Interviewer: The target is an IDEAL domain-containing protein from Metabacillus fastidiosus, possibly just one domain of it: MSQNFIVMKPFAHQIDCFCPDSIHAELLTINKQDIIKMTNECKFVDNNGWYSLIIINDESSFYIANEDLDMYVKQEKIISVLDIELKINYLKFSINQSLDKHDKVSFLKFTKELNDLRVFNTILNTM

The starting binder is a nanobody: QVQLVESGGGLVQPGGSLRLSCAASGFTFRYYTMNWYRQVPGQGLEWVTSISQSGKTYYADSVKGRFTVSRDNPKSTVSLQMNSLKPEDTGVYYCMAYLRGLPGLEHWGQGTQVTVSS

Backbone model:
């Protein structure tokens, strides 16, 4: 099952190359709003675990450790398309609930969080 | 089934030029780094050049300035333009497809002979 992620915060990822001279290794800068597509291609590497073939912005493709992807999700550097859609729905519900409870602090918090996600609306509509 | 087929080899005089081509099938070409290696008589395989999926090129010092690698993703081909050829360029040239991030993910062609001789 392929899965897409949206980049929330810029970060760098080291792509290793096992070629002679190591000149194809790259410290890739991954920018906010970049799109990461997971393919169905994966491989198990002894002592390193599962690796998945990903494509960034339909331009760069390489194998990445699933542990690294999981870490980037945990660090809130990337979010799956499904999870950001669920988060938007949760925020809309929570805003309505805070209005019903007259909870001004929660209302301002959730409204700001939803507004911060508006930058991703175009990407989500084109996916 | 993965297949890489090299062509364009032949006999050429020193100072001449050749253009090698490699046609790929059986895998998603645009994801792969494409490479040329050569087998020189009496020596092991020698890396010659690479072109990444984004089009970045890399060359062994012995061929810099003389060789140019390129790729055509819609046609699933990689090409090697070899200029100012020298007798020491003689060998069997192999096309190799490789994905970055893991070792041991390579596909090899059967090779094409290049002979540079008076």

How does it sit?

Designer: Every structure and binding outcome here is a computed prediction, not an experimental measurement. Numbering runs sequentially along each chain, with no antibody scheme, and residues are the binder's unless I assign them to the target.

CDR3 makes most of the contacts. Arg100 forms a salt bridge with target Glu26, and the backbones of Arg100 and Gly101 hydrogen-bond to those of target Tyr63 and Asp16, respectively. Leu99, Leu102 and Leu105 gather around target Tyr63. In CDR1, Tyr31 rests on target Leu53 and Ile55.

Interviewer: What happens with Ser50Gln and Leu102Phe?

Designer: The variant is predicted to bind more weakly than the start, which remains our reference, the best design so far. Ser50 originally hydrogen-bonds to target His24, and Leu102 nestles among target Lys43, Val45, Tyr51 and Tyr63. Either larger replacement might crowd its site, but the variant cannot be placed reliably.

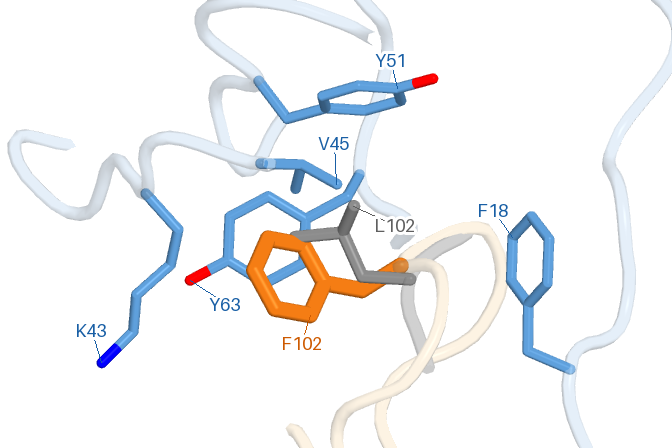
Leu102Phe beside target Lys43, Val45, Tyr51 and Tyr63, with the old side chain gray, the new one orange and target residues blue. Each close-up shows one of several predicted models, with close polar atoms joined by dashes; some don't hold up in repeat predictions, and the text doesn't count them.

Interviewer: And Thr33Asp, in CDR1?

Designer: Predicted binding is about the same, so the change is not kept. Unlike threonine, the aspartate touches and hydrogen-bonds to target His24. Tyr98 gains a hydrogen bond to the target's Phe18 backbone while Arg100 loses one to its His24 backbone, so the effects may cancel.

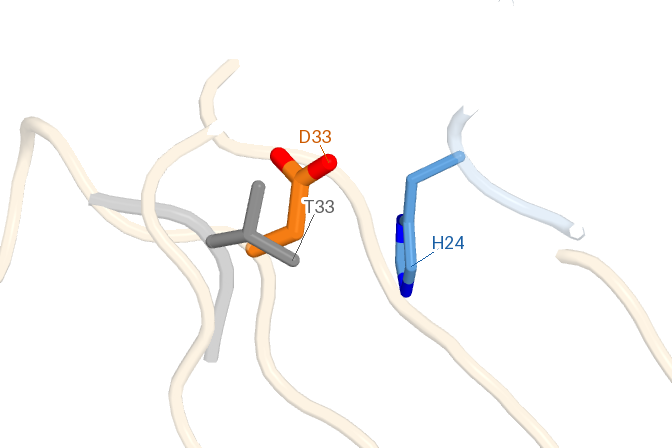
Thr33Asp with target His24.

Interviewer: What about Arg100Trp with Gly101Trp?

Designer: That pair is expected to hurt, and no dependable binding arrangement emerges. It removes the charge that pairs with target Glu26 and puts bulky rings where the two backbones meet, either of which could be responsible.

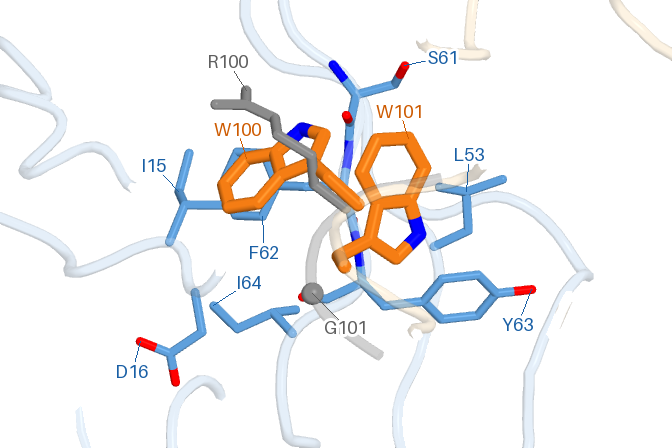
Arg100Trp and Gly101Trp laid onto the reference pose, near target Ile15, Asp16, Phe62 and Tyr63.

Interviewer: Suppose we combine Arg30Gln, Tyr31Val, Leu102Tyr and Pro103Tyr.

Designer: This is a poorer predicted binder, and its position on the target is uncertain. Arg30 has no steady contact to lose, but valine may cover target Leu53 and Ile55 less well than Tyr31. The new tyrosines also enlarge CDR3 where Leu102 and Pro103 meet target Tyr63 and Phe18. No single change can be blamed.

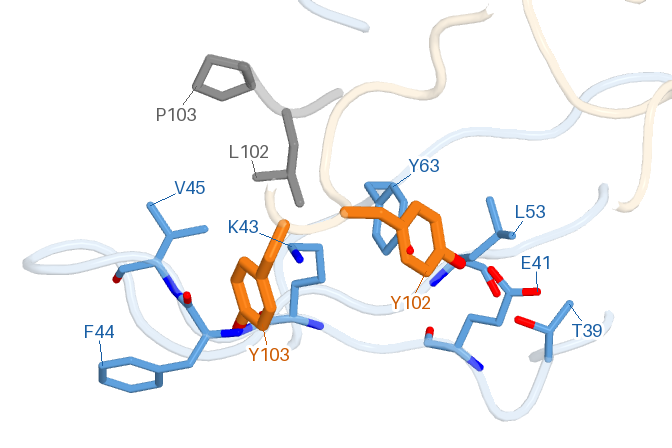
Leu102Tyr and Pro103Tyr laid onto the reference pose, near target Lys43, Val45 and Tyr63.

Interviewer: How about Gln53Leu, Tyr98Leu, Leu102Ile and Glu106Asn?

Designer: This variant is predicted to bind far more tightly and becomes the reference. In CDR2, position 53 trades a hydrogen bond to the target's Ser61 backbone for contact with its Ile55, Glu59 and Ser60. The binder's Leu53 backbone, Ser52 and Ser54 all gain hydrogen bonds to target Glu59.

In CDR3, position 98 moves from target Cys17 to His24, Ile102 keeps leucine's neighbours, and Asn106 grazes target Cys19, where glutamate has no steady partner. Both loops may fit better, but the credit belongs to the set.

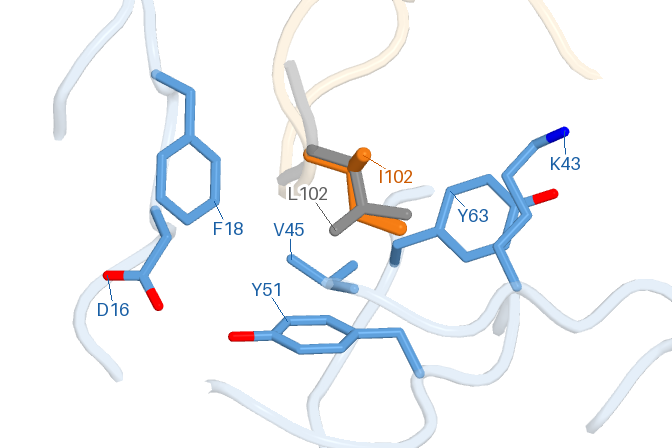
Leu102Ile among target Lys43, Val45, Tyr51 and Tyr63.

Interviewer: What does Thr33Asp do in this background?

Designer: Here it is expected to help, and it is carried forward. Neither residue at 33 contacts the target steadily. The binder's Leu53 gains contact with target Ser61, so the effect may be indirect, though the contacts do not really explain it.

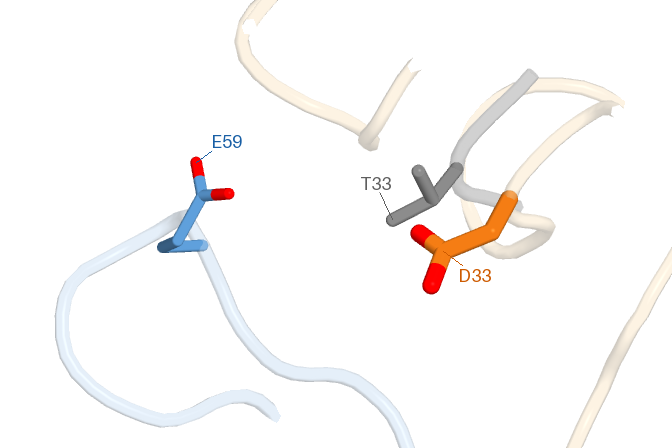
Thr33Asp with target Glu59.

Interviewer: And Leu53Ile with Tyr58Lys, both in CDR2?

Designer: Together they give a better predicted binder, the new reference. Ile53 lies against target Glu59 and Ser61, as leucine does. Tyr58's faint contact with target Glu59 disappears, Lys58 finds no steady partner, and Leu99 leaves target Ser61. Added positive charge might suit this acidic part of the target, but no new contact accounts for the gain.

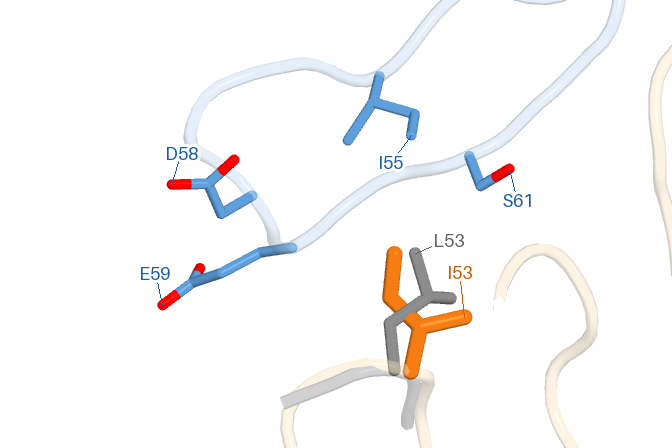
Leu53Ile near target Ile55, Asp58, Glu59 and Ser61.

Interviewer: Take Ile53Asn, Ser54Gln, Leu99Tyr and Ile102Val.

Designer: They are expected to hurt badly. Asn53 and Gln54 make hydrogen bonds to target Ser61 and the target's Asp58 backbone. However, position 99 swaps target Leu53 for Lys43, the smaller Val102 no longer reaches target Lys43 or Val45, and Leu105 leaves target Tyr63. The new polar bonds apparently cannot make up for a looser hydrophobic cluster.

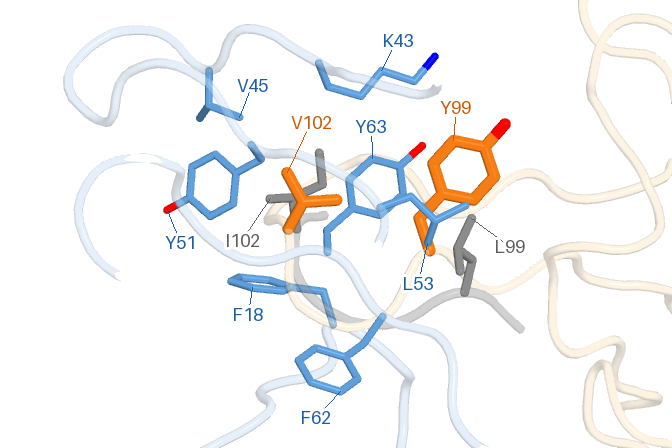
Ile102Val and Leu99Tyr with target Lys43, Val45, Tyr51, Leu53 and Tyr63.

Interviewer: What comes of Thr28Asn and Leu99Trp?

Designer: The variant is predicted to bind more weakly. In CDR1, position 28 and Tyr32 newly reach target Glu41. But Trp99, like tyrosine there, exchanges target Leu53 for Lys43, and Leu105 again loses target Tyr63. The repetition suggests that a large ring at 99 disturbs the cluster.

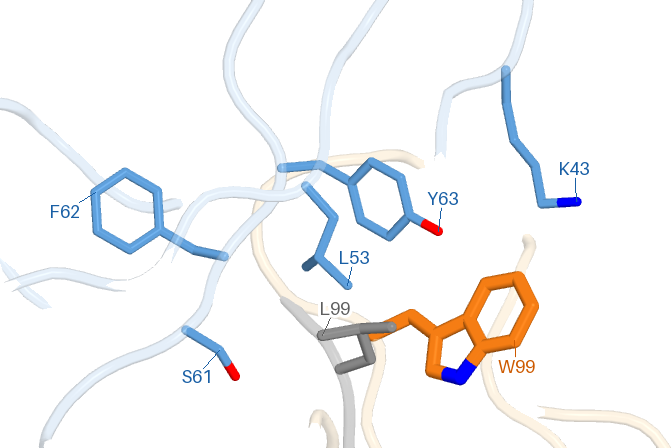
Leu99Trp beside target Lys43, Leu53 and Tyr63.

Interviewer: And Arg100Pro with Asn106Glu?

Designer: That is a far poorer predicted binder. Proline retains a backbone hydrogen bond with target Tyr63 and touches target Phe62, but loses arginine's salt bridge to target Glu26 and its contacts with target Ile15, Cys17 and His24. Glu106 lacks the hydrogen bond that Asn106 now makes to the target's Phe18 backbone. The whole binder shifts, pulling Tyr31 off its hydrophobic patch.

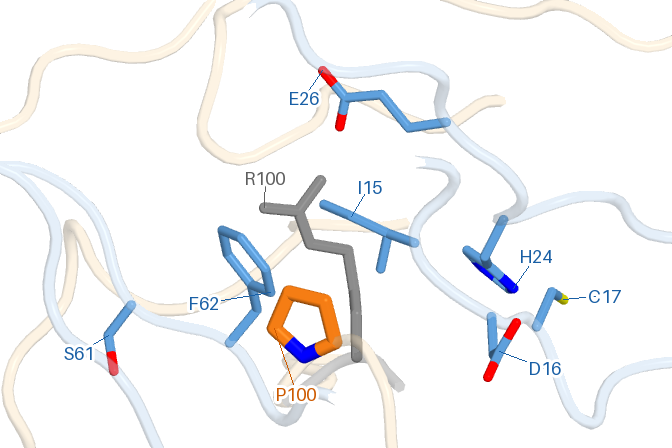
Arg100Pro with target Ile15, Cys17, His24, Glu26 and Phe62.

Interviewer: What if Leu98Tyr restores the starting residue?

Designer: That is expected to hurt. Both side chains touch target His24, but with tyrosine present, framework Tyr37 loses its hydrogen bond to that histidine and Ile53 leaves target Ser61. Despite new CDR1 contacts with target Glu41, leucine seems the better fit.

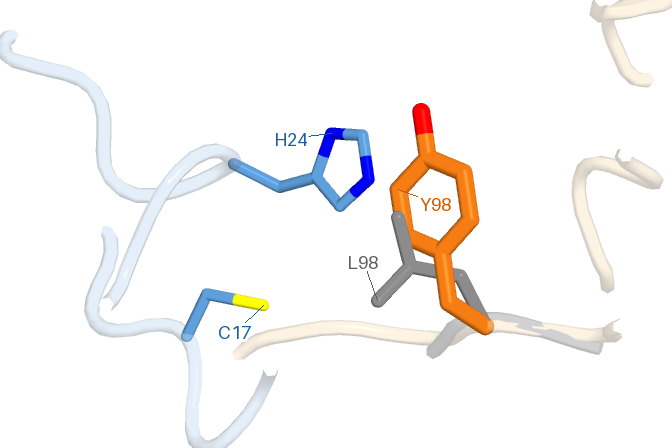
Leu98Tyr beside target Cys17 and His24.

Interviewer: How do Asn35Phe, Ser50Gly, Ile53Leu and Ile102Leu fare?

Designer: The combination is predicted to bind far more weakly. Phe35 cannot make Asn35's hydrogen bond from CDR1 to target His24, and Gly50 loses serine's light touch there. Position 53 trades target Ser61 for Ser60, while 102 keeps its partners. Lost support around target His24 is a plausible cause, though it is not isolated.

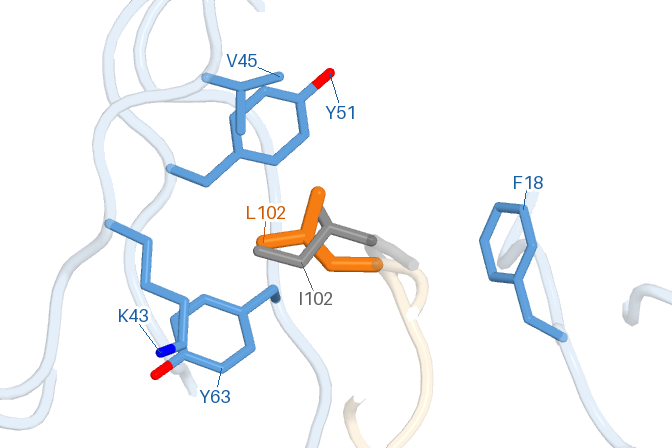
Ile102Leu among target Lys43, Val45, Tyr51 and Tyr63.

Interviewer: And Ile102Leu alone?

Designer: Predicted binding is essentially unchanged, and the reference keeps isoleucine. Both isomers fill the space among target Lys43, Val45, Tyr51 and Tyr63. This points to the other changes as the source of the previous variant's loss.

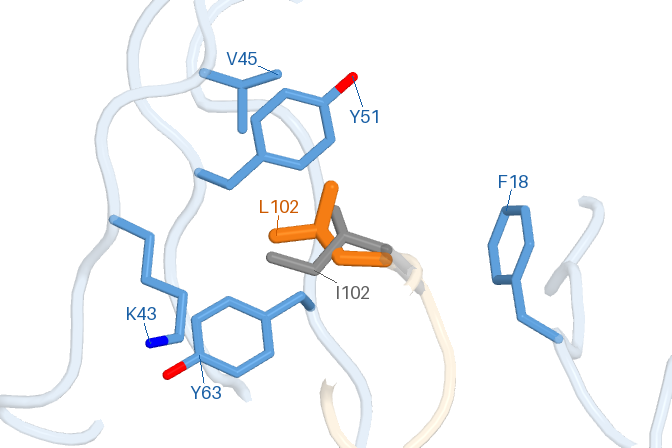
Ile102Leu with target Phe18, Lys43, Val45, Tyr51 and Tyr63.

Interviewer: What about Gly101Val?

Designer: It is expected to hurt greatly. The backbone hydrogen bond with target Asp16 survives, but Arg100 loses its backbone bond with target Tyr63, and Leu99 comes away from target Leu53. Glycine probably permits a close approach or loop shape that branched valine cannot match.

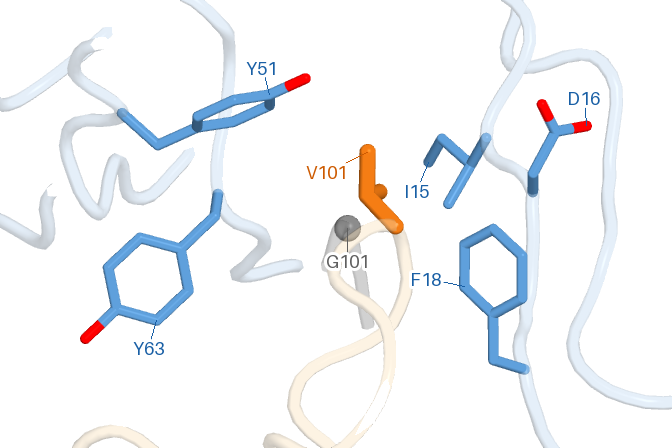
Gly101Val near target Ile15, Asp16, Phe18 and Tyr63.

Interviewer: And Ser54Ala?

Designer: It is an equally good predicted binder, or nearly so, and serine stays. Alanine rests against target Glu59 just as serine does, and Trp47 gains contact with target His24. The hydroxyl appears dispensable.

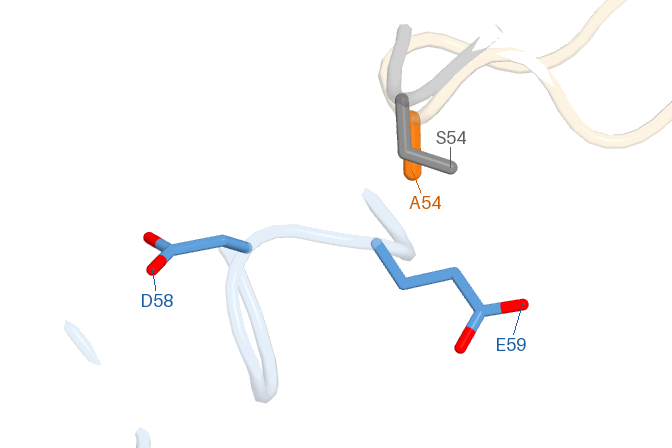
Ser54Ala beside target Asp58 and Glu59.

Interviewer: What happens with Leu99Val and Asn106Glu?

Designer: The pair is predicted to bind more weakly. The shorter Val99 touches target Phe62 and Tyr63 but misses target Leu53. Glu106 only brushes target Phe18, without asparagine's hydrogen bond to its backbone. Either loss could matter.

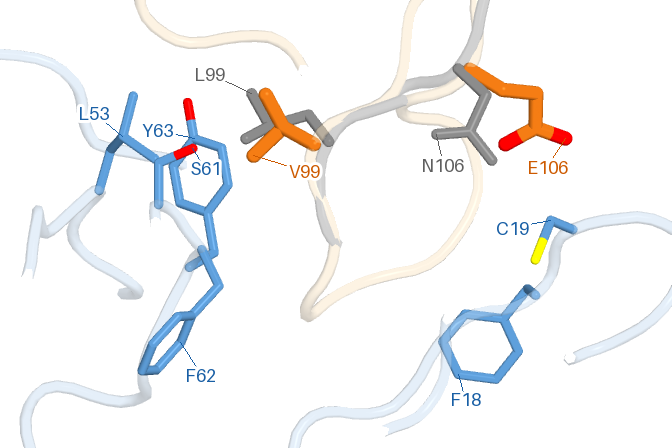
Leu99Val and Asn106Glu with target Phe18, Leu53, Phe62 and Tyr63.

Interviewer: Consider Ser50Tyr, Leu99Ile, Arg100Val and Ile102Asn.

Designer: They make a much poorer predicted binder. Val100 keeps its links to target Ile15 and Tyr63 but cannot form the salt bridge. Polar Asn102 hydrogen-bonds to target Lys43 while giving up target Val45 and Tyr51. Ile99 retains leucine's partners, Tyr50 has no steady one, and Asn35 and Tyr37 both lose their bonds to target His24. The damage may well have several sources.

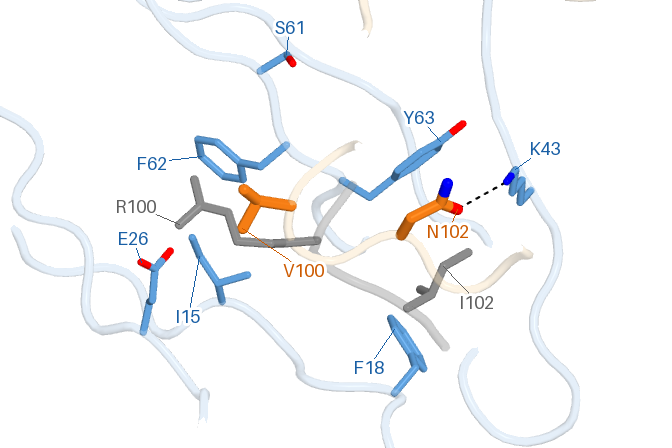
Arg100Val and Ile102Asn near target Ile15, Glu26, Lys43 and Tyr63.

Interviewer: And Leu98Gln?

Designer: That change is expected to hurt. Glutamine still lies against target His24, so the contacts offer no explanation. Taken with the tyrosine result, it suggests a preference for a compact, nonpolar side chain.

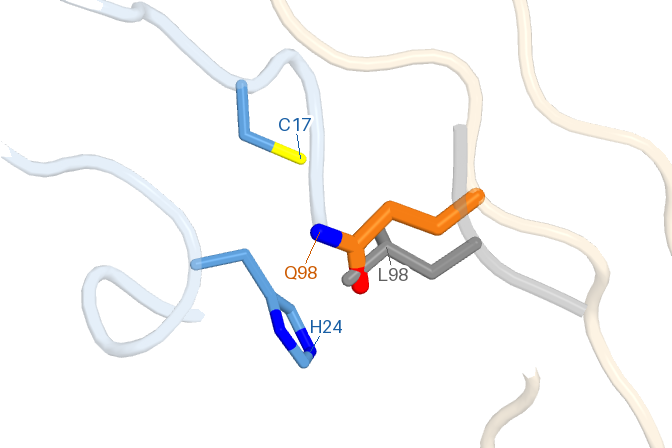
Leu98Gln beside target Cys17 and His24.

Interviewer: Which design is best overall?

Designer: The reference carrying Thr33Asp, Gln53Ile, Tyr58Lys, Tyr98Leu, Leu102Ile and Glu106Asn. It is predicted to bind far more tightly than the start, with a confidently modelled interface.

Its sequence is: QVQLVESGGGLVQPGGSLRLSCAASGFTFRYYDMNWYRQVPGQGLEWVTSISISGKTKYADSVKGRFTVSRDNPKSTVSLQMNSLKPEDTGVYYCMALLRGIPGLNHWGQGTQVTVSS

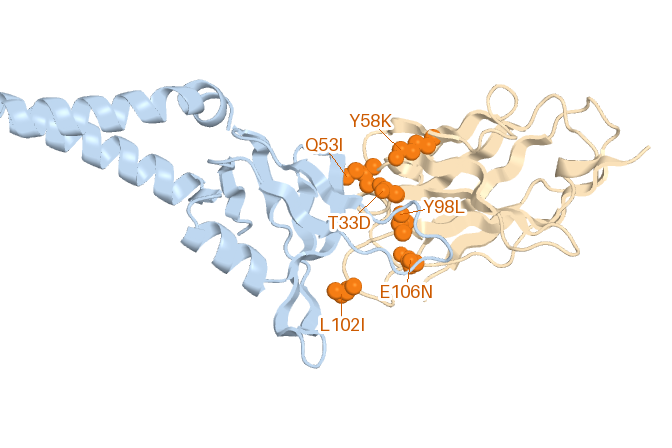
The final complex, with the target pale blue, the binder pale orange and side chains that differ from the start as orange spheres.

Interviewer: So what does this target want from a binder?

Designer: The predictions favor a CDR3 that pairs with the target's backbone, with arginine at 100 to reach target Glu26 and glycine at 101. Around target Tyr63 they favor medium-sized aliphatic side chains: leucine at 99, and isoleucine or leucine at 102, supported by Leu105. Around target His24 they favor leucine at 98, with hydrogen bonds from Asn35 and Tyr37.

Tyr31 on the target's hydrophobic patch, Ile53 beside its Glu59 and Ser61, and Asn106 at its Phe18 backbone extend the interface, though their evidence comes from combined changes. Asp33 is expected to help only in the remodelled background, and position 54 accepts serine or alanine.

The predictions disfavor bulk at 101 and tyrosine or glutamine at 98. They also go against variants that remove Arg100, put aromatic rings at 99 or 102, or make 102 smaller or polar, even when new contacts appear elsewhere.